Client: The target is immunity protein 63 of an Actinoplanes polymorphic toxin system: MKQFRRDAGPGVSAYGLEVLQAEVARLAALIGAEQPAVLGFEPGDSHPYVEIDSDGVYHWKRAAPETDRATPARDDVLYWSFEAVTRAIAGHDDDRQLDLLRTLDPRWAERRAREQA

The starting design is a 92-residue minibinder: QLKKLSKKEKKKYKKQIDAFFKKMEPPLFKDNKKAKSAADLRKADKKFYKQAMKFFEKNIPDLAEYIKERAGGGNAPPDSMFAPIENFFKKA

Predicted starting complex, target first:
């Protein structure tokens, strides 16, 4: 079992990332995706990844195209991650992407539909 | 107004918070394993938030108030109570 407290870190931010990782893994399983393909928890250029800054704010990052989206909200991090992976699964099929998102969260499907309009 | 905390007081509070999170981790992850949607995960997070705030109100009331102020007056649980906790100990 991972320890909440970290020797070098702030402790509480590490716990927040552990909870987020478990949430991503559970949601990924619901749509047949693998957690590392959806969101990484260390820097890299294969998939989006997340960091917490010194203020406890999440940074959702990609290498290509270079992206850094800051948010205090886990829902934003989850949405961006699952929007990207459901897009990849659905290809050009917008209705399928919305159905996948709706399985995860009807609010995410509504959010995506608004972005498409 | 945020009161200054001594180094000893910060260490005591951080130890209490660590112990609380260790106790709450198993029930939270059990709820996570049962989730069928993001809504179920938000429900588990809301439950955890309520339990954490109850603990903070009793043991570290200044932290509880600080978190509520950053959550928009306490009308909805913050998605990230961890940022306010970090900032509290930096500023106090």
């Amino acid at each position: 079992m991972k320890q909440f407290r970290r020797d070098a870190g702030p402790g509480v931010s590490a716990y927040g990332l552990e909870v987020l990782q478990a949430e991503v893994a559970r949601l990924a399983a619901l749509i047949g995706a693998e957690q590392p393909a959806v969101l990484g928890f260390e820097p890299g250029d294969s998939h989006p990844y997340v960091e917490i800054d010194s203020d406890g704010v999440y940074h959702w990052k990609r290498a290509a195209p270079e992206t850094d989206r800051a948010t205090p909200a886990r829902d934003d991090v989850l949405y961006w991650s699952f929007e990207a992976v459901t897009r990849a699964i659905a290809g050009h099929d917008d209705d399928r992407q919305l159905d996948l998102l709706r399985t995860l969260d009807p609010r995410w499907a509504e959010r995506r539909a608004r972005e498409q309009a | 107004q945020l009161k200054k905390l001594s180094k000893k007081e910060k260490k005591k509070y951080k130890k209490q918070i660590d112990a609380f999170f260790k106790k709450m981790e198993p029930p939270l992850f059990k709820d996570n394993k049962k989730a069928k949607s993001a809504a179920d995960l938000r429900k588990a997070d809301k439950k955890f938030y309520k339990q954490a705030m109850k603990f903070f109100e009793k043991n570290i009331p200044d932290l509880a108030e600080y978190i509520k102020e950053r959550a928009g007056g306490g009308n909805a649980p913050p998605d990230s109570m961890f940022a306010p906790i970090e900032n509290f100990f930096k500023k106090a």

How does it sit?

Consultant: Every structure and binding outcome here is a computational prediction, not a measurement. The binder's Phe21, Leu28, Phe29, Leu41 and Phe82 lie along the target helix that runs from Val12 past Leu27. Binder helix 2 also reaches target Asp75 and Asp105, while helix 4 meets the region around target Asp55.

Client: Binder Ala35, in a loop, makes a backbone hydrogen bond to target Arg26. How does Ala35Val compare in affinity with the reference, our best design so far?

Consultant: It is predicted to fall far short. No reliable binding arrangement emerges, perhaps because the loop accommodates a branched side chain poorly.

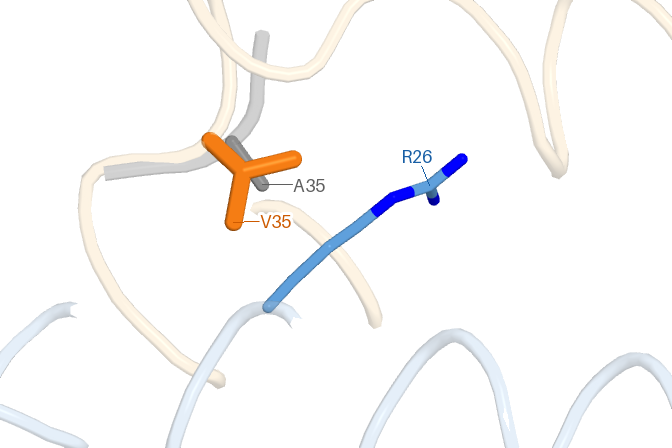
Ala35Val beside target Arg26, with the old side chain gray, the new one orange and target residues blue. In every panel, a dashed line is a polar contact in that particular model; the discussion ignores those that don't recur across predictions.

Client: Ala35Gly, at that same contact: keep or toss?

Consultant: Toss; predicted binding worsens greatly, again without a dependable placement. Glycine may leave the loop too flexible.

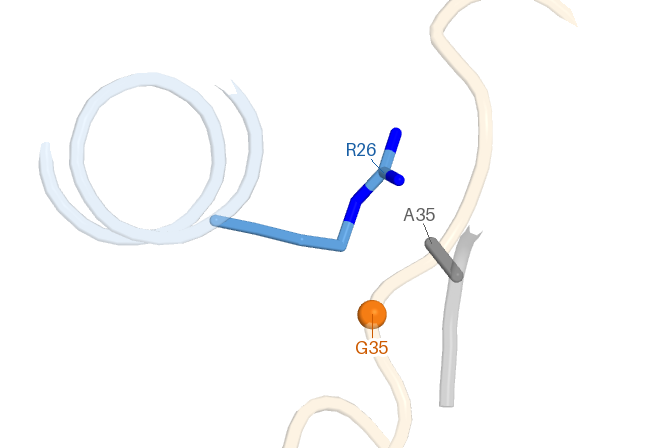
Ala35Gly beside target Arg26.

Client: Binder Phe82 rests against target Val12, Tyr15 and Gly16. Is Phe82Leu a gain or a loss, in your view?

Consultant: Seemingly a large loss, with the predicted docking left uncertain. Leucine is hydrophobic too, but its shorter, forked shape may not span this patch.

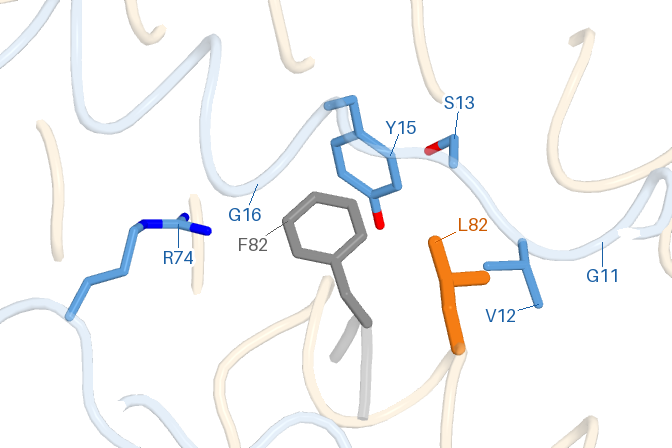
Phe82Leu with target Val12, Ser13, Tyr15 and Gly16.

Client: Binder Arg42 forms salt bridges with target Asp75 and Asp105 and lies against Arg107. Is Arg42Gln likely to gain or lose affinity?

Consultant: It is expected to lose a great deal. The candidate has no convincing bound position, plausibly because neutral glutamine cannot replace those salt bridges.

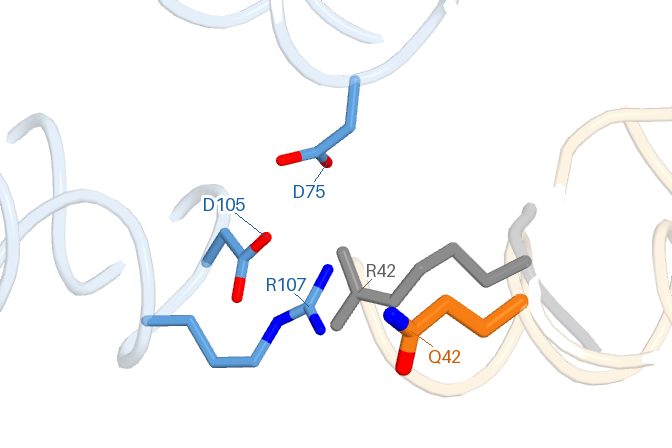
Arg42Gln laid onto the earlier pose, with target Asp75, Asp105 and Arg107.

Client: Binder Asp18 grazes target Arg5. Gain, loss or no change from Asp18Glu?

Consultant: Essentially no predicted change. Glutamate only brushes target Pro10 and Gly11, suggesting a peripheral position. The starting design remains the reference.

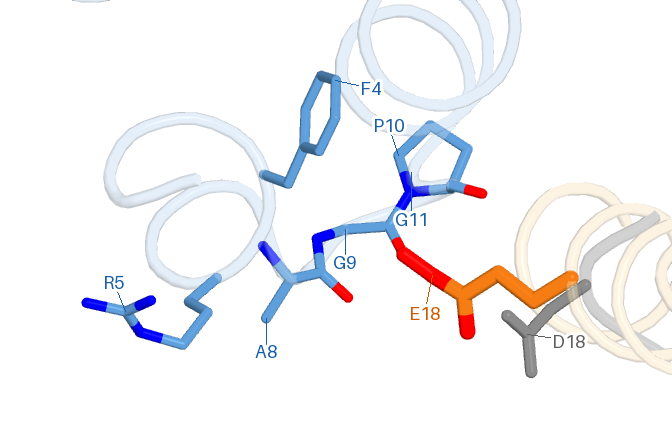
Asp18Glu near target Arg5, Pro10 and Gly11.

Client: Binder Asn32, in helix 1, just reaches target Ala22, Glu23 and Arg26. Tighter or looser after Asn32Ile?

Consultant: Much tighter, as modelled, and this candidate becomes the reference. Isoleucine settles against target Ala22 and Glu23. It probably suits alanine's methyl group and the carbon stem of glutamate, since even charged residues offer nonpolar surface.

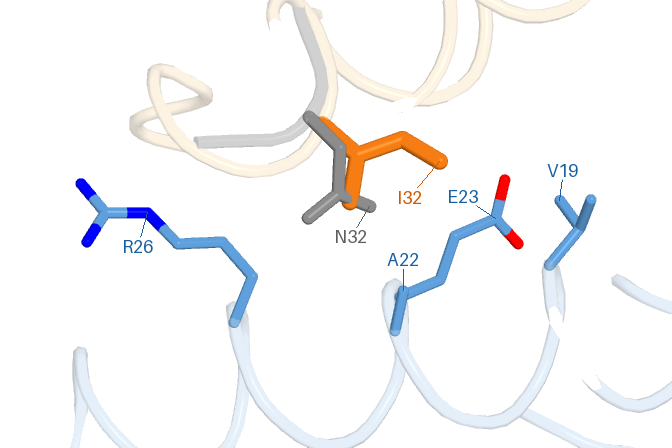
Asn32Ile with target Val19, Ala22, Glu23 and Arg26.

Client: Binder Asp45 sits near the like-charged target Glu23 and now pairs with target Arg74. How does Asp45Ile compare with the reference?

Consultant: It falls short in predicted affinity. Isoleucine only skims target Val19 and Glu23, so losing the salt bridge apparently costs more than relieving the repulsion saves.

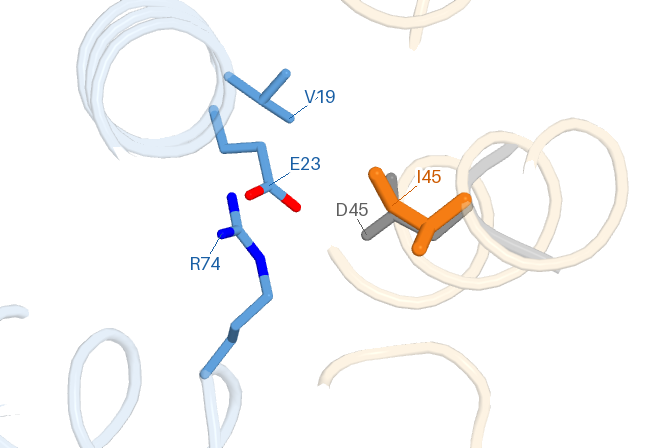
Asp45Ile with target Val19, Glu23 and Arg74.

Client: Binder Ser80 scarcely meets target Pro72, while Phe82 covers target Val12, Tyr15 and Gly16. Ser80Gln with Phe82Met: keep or toss?

Consultant: Keep; computed binding improves, and both join the reference. Gln80 hydrogen-bonds to the backbone of target Gly56 and Pro72 and leans on Tyr58, while Met82 meets target Ser13 and Tyr15. Other contacts shift, with binder Phe21 leaving target Val12. Glutamine's reach or methionine's flexibility could help, but neither substitution can be credited alone.

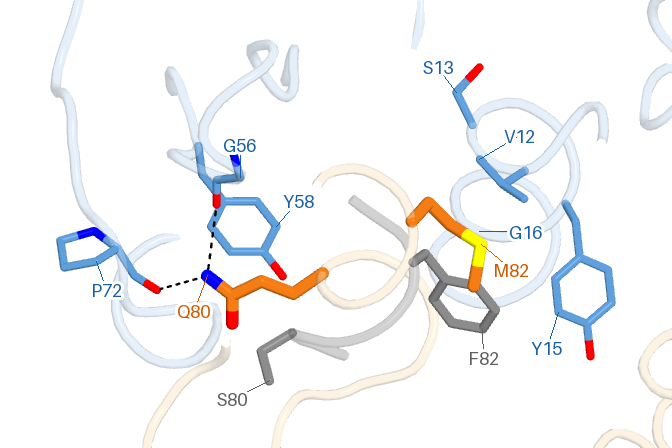
Ser80Gln and Phe82Met, with the old binder laid onto the new pose, near target Ser13, Tyr15, Gly56, Tyr58 and Pro72.

Client: Binder Asn87 hydrogen-bonds to the backbone of target Ser54. Would you call Asn87Val a gain or a loss?

Consultant: Seemingly a wash in the predictions, so asparagine stays. Valine rests against the same serine, perhaps compensating for the lost bond.

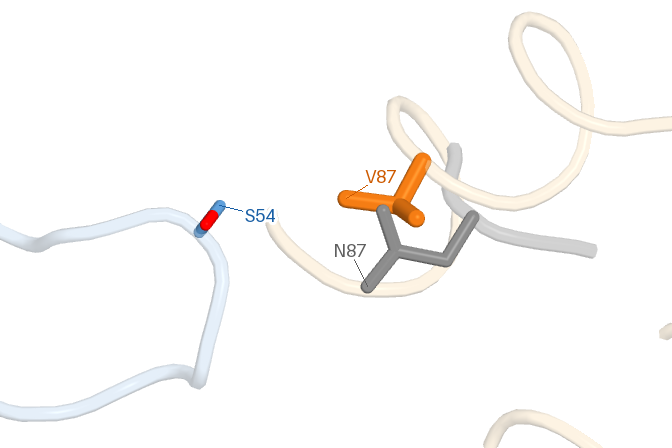
Asn87Val beside target Ser54.

Client: Binder Asp79 touches target Gly16 and Leu20, hydrogen-bonds to Tyr58 and forms a salt bridge with Arg74. Is Asp79Glu likely to gain or lose affinity?

Consultant: Likely neither; predicted affinity holds, and aspartate stays. Glutamate preserves those interactions and also reaches target Ile52, suggesting that either acid fits.

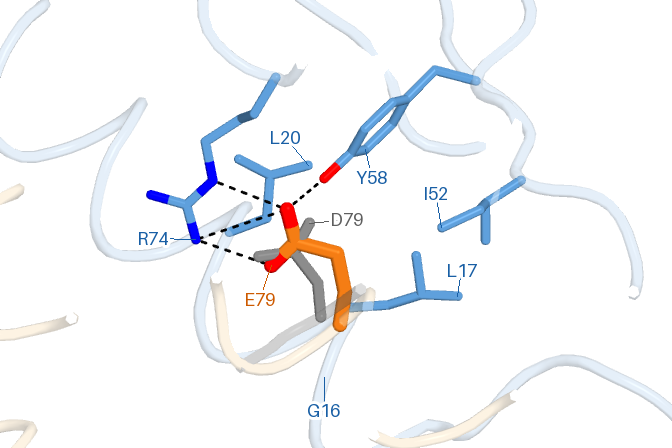
Asp79Glu with target Gly16, Leu20, Ile52, Tyr58 and Arg74.

Client: Binder Leu28 presses against target Val19. Gain, loss or no change from Leu28Pro?

Consultant: A large predicted loss. Proline gives up that contact and only grazes target Tyr15, although several binder phenylalanines gain contact with that tyrosine. Lacking a backbone amide hydrogen, proline may also distort helix 1.

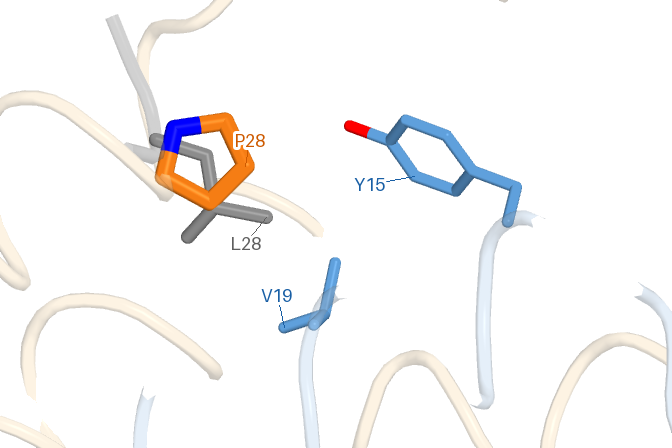
Leu28Pro with target Tyr15 and Val19.

Client: Binder Glu9 has no lasting contact with the target. Tighter or looser after Glu9Gln?

Consultant: Neither, really, as modelled, so the reference stands. Glutamine also stays clear of the target, and the contact shifts elsewhere seem to matter little.

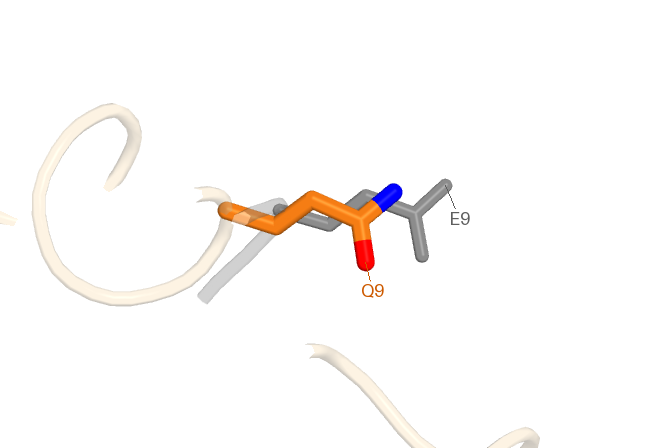
Glu9Gln, with no target residue close enough to draw.

Client: Binder Pro84, in helix 4, also lacks a consistent target contact. How does Pro84Tyr compare with the reference?

Consultant: It is predicted to outperform the reference, and replaces it. Tyrosine lies against target Asp55 and Gly56, and binder Asn87 gains packing against target Ser54. The ring's added surface may help, as may removing proline from a helix.

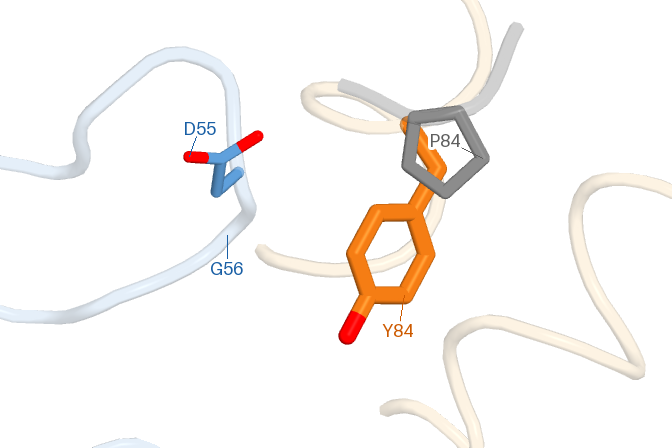
Pro84Tyr with target Asp55 and Gly56.

Client: Binder Leu41, in helix 2, nestles against target Glu23 and Leu27. Leu41Arg: keep or toss?

Consultant: Toss; modelled binding worsens sharply. Arginine forms a salt bridge with target Glu23, but loses Leu27 and approaches the positive Arg74. Binder Asp79 and Tyr84 also lose some packing. The new charge pair apparently cannot repay the repulsion and lost hydrophobic fit.

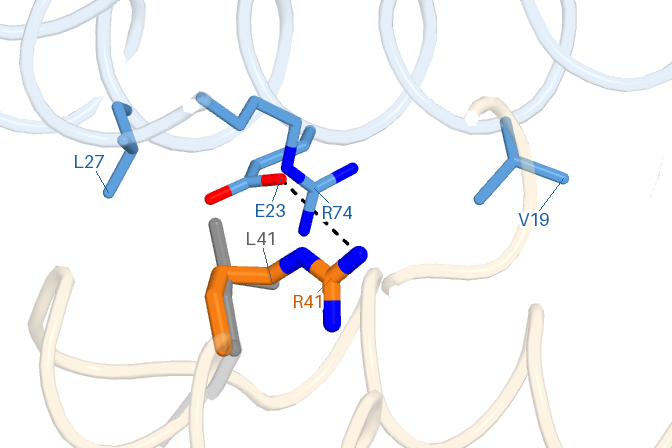
Leu41Arg with target Val19, Glu23, Leu27 and Arg74.

Client: Binder Ala35 still has its backbone bond to target Arg26. Do you see Ala35Glu as a gain or a loss?

Consultant: Seemingly a large loss in predicted binding. The bond survives, so the contacts do not explain this result.

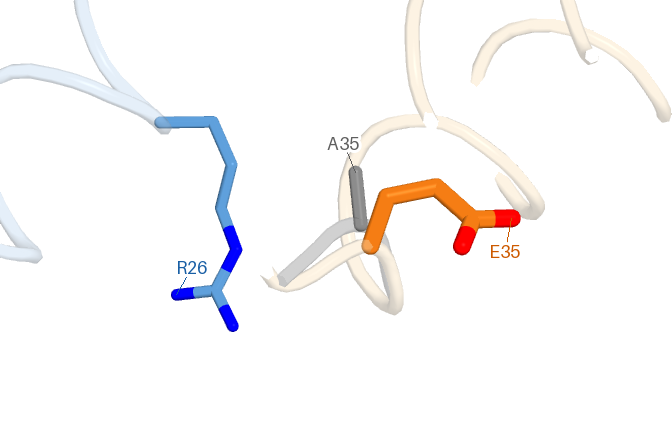
Ala35Glu beside target Arg26.

Client: Binder Phe29 covers target Val19 and Ala22. Is Phe29Tyr likely to gain or lose affinity?

Consultant: Likely neither; affinity is expected to hold, and phenylalanine stays. Tyrosine covers the same residues, so its hydroxyl seems to add little.

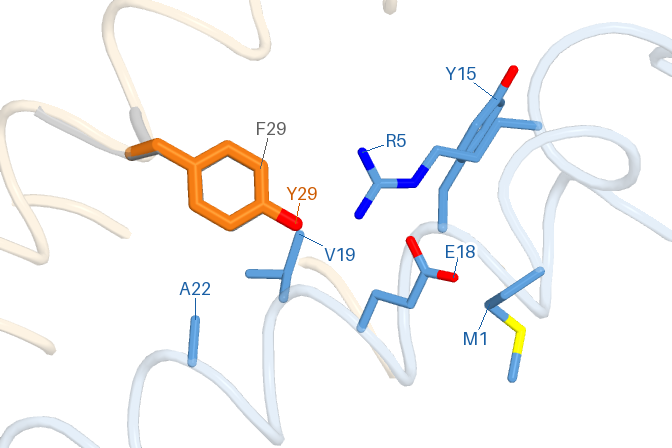
Phe29Tyr with target Tyr15, Glu18, Val19 and Ala22.

Client: Binder Ile32 sits against target Ala22 and Glu23, while binder Ile85 now has no persistent contact. Gain, loss or no change from Ile32Glu with Ile85Gln?

Consultant: A predicted loss. Glu32 loses target Ala22 and puts its negative charge against target Glu23, while Gln85 remains unengaged. Repulsion and poorer packing are plausible causes, though the two substitutions cannot be separated.

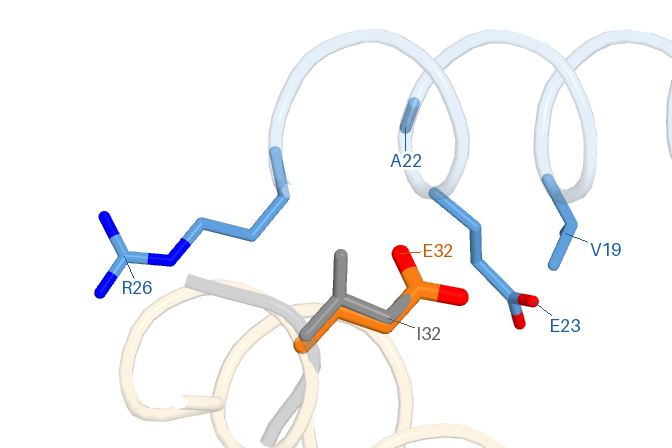
Ile32Glu with target Val19, Ala22, Glu23 and Arg26.

Client: Which design comes out best overall?

Consultant: The one carrying Asn32Ile, Ser80Gln, Phe82Met and Pro84Tyr: QLKKLSKKEKKKYKKQIDAFFKKMEPPLFKDIKKAKSAADLRKADKKFYKQAMKFFEKNIPDLAEYIKERAGGGNAPPDQMMAYIENFFKKA

Its predicted binding is far better than the starting design's, and its interface is modelled with confidence.

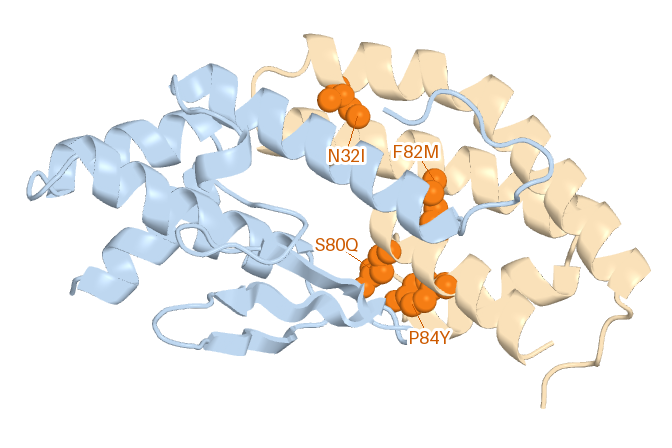
The final complex, with the target pale blue, the binder pale orange and side chains that differ from the start as orange spheres.

Client: What does this target want from a binder?

Consultant: The predictions favor hydrophobic side chains at binder positions 28, 29, 32 and 41, facing the target helix from Val19 to Leu27, with either phenylalanine or tyrosine at 29. They also favor complementary charges: binder Arg42 for target Asp75 and Asp105, and acids at binder positions 45 and 79 for target Arg74. In binder helix 4, they prefer Gln80 and Met82 as a pair, plus Tyr84 against target Asp55 and Gly56.

Alanine is preferred at binder position 35, where valine, glycine and glutamate all fare much worse. The predictions also argue against proline at 28, arginine at 41 and leucine at 82 and, less certainly, against an acid at 32 beside target Glu23.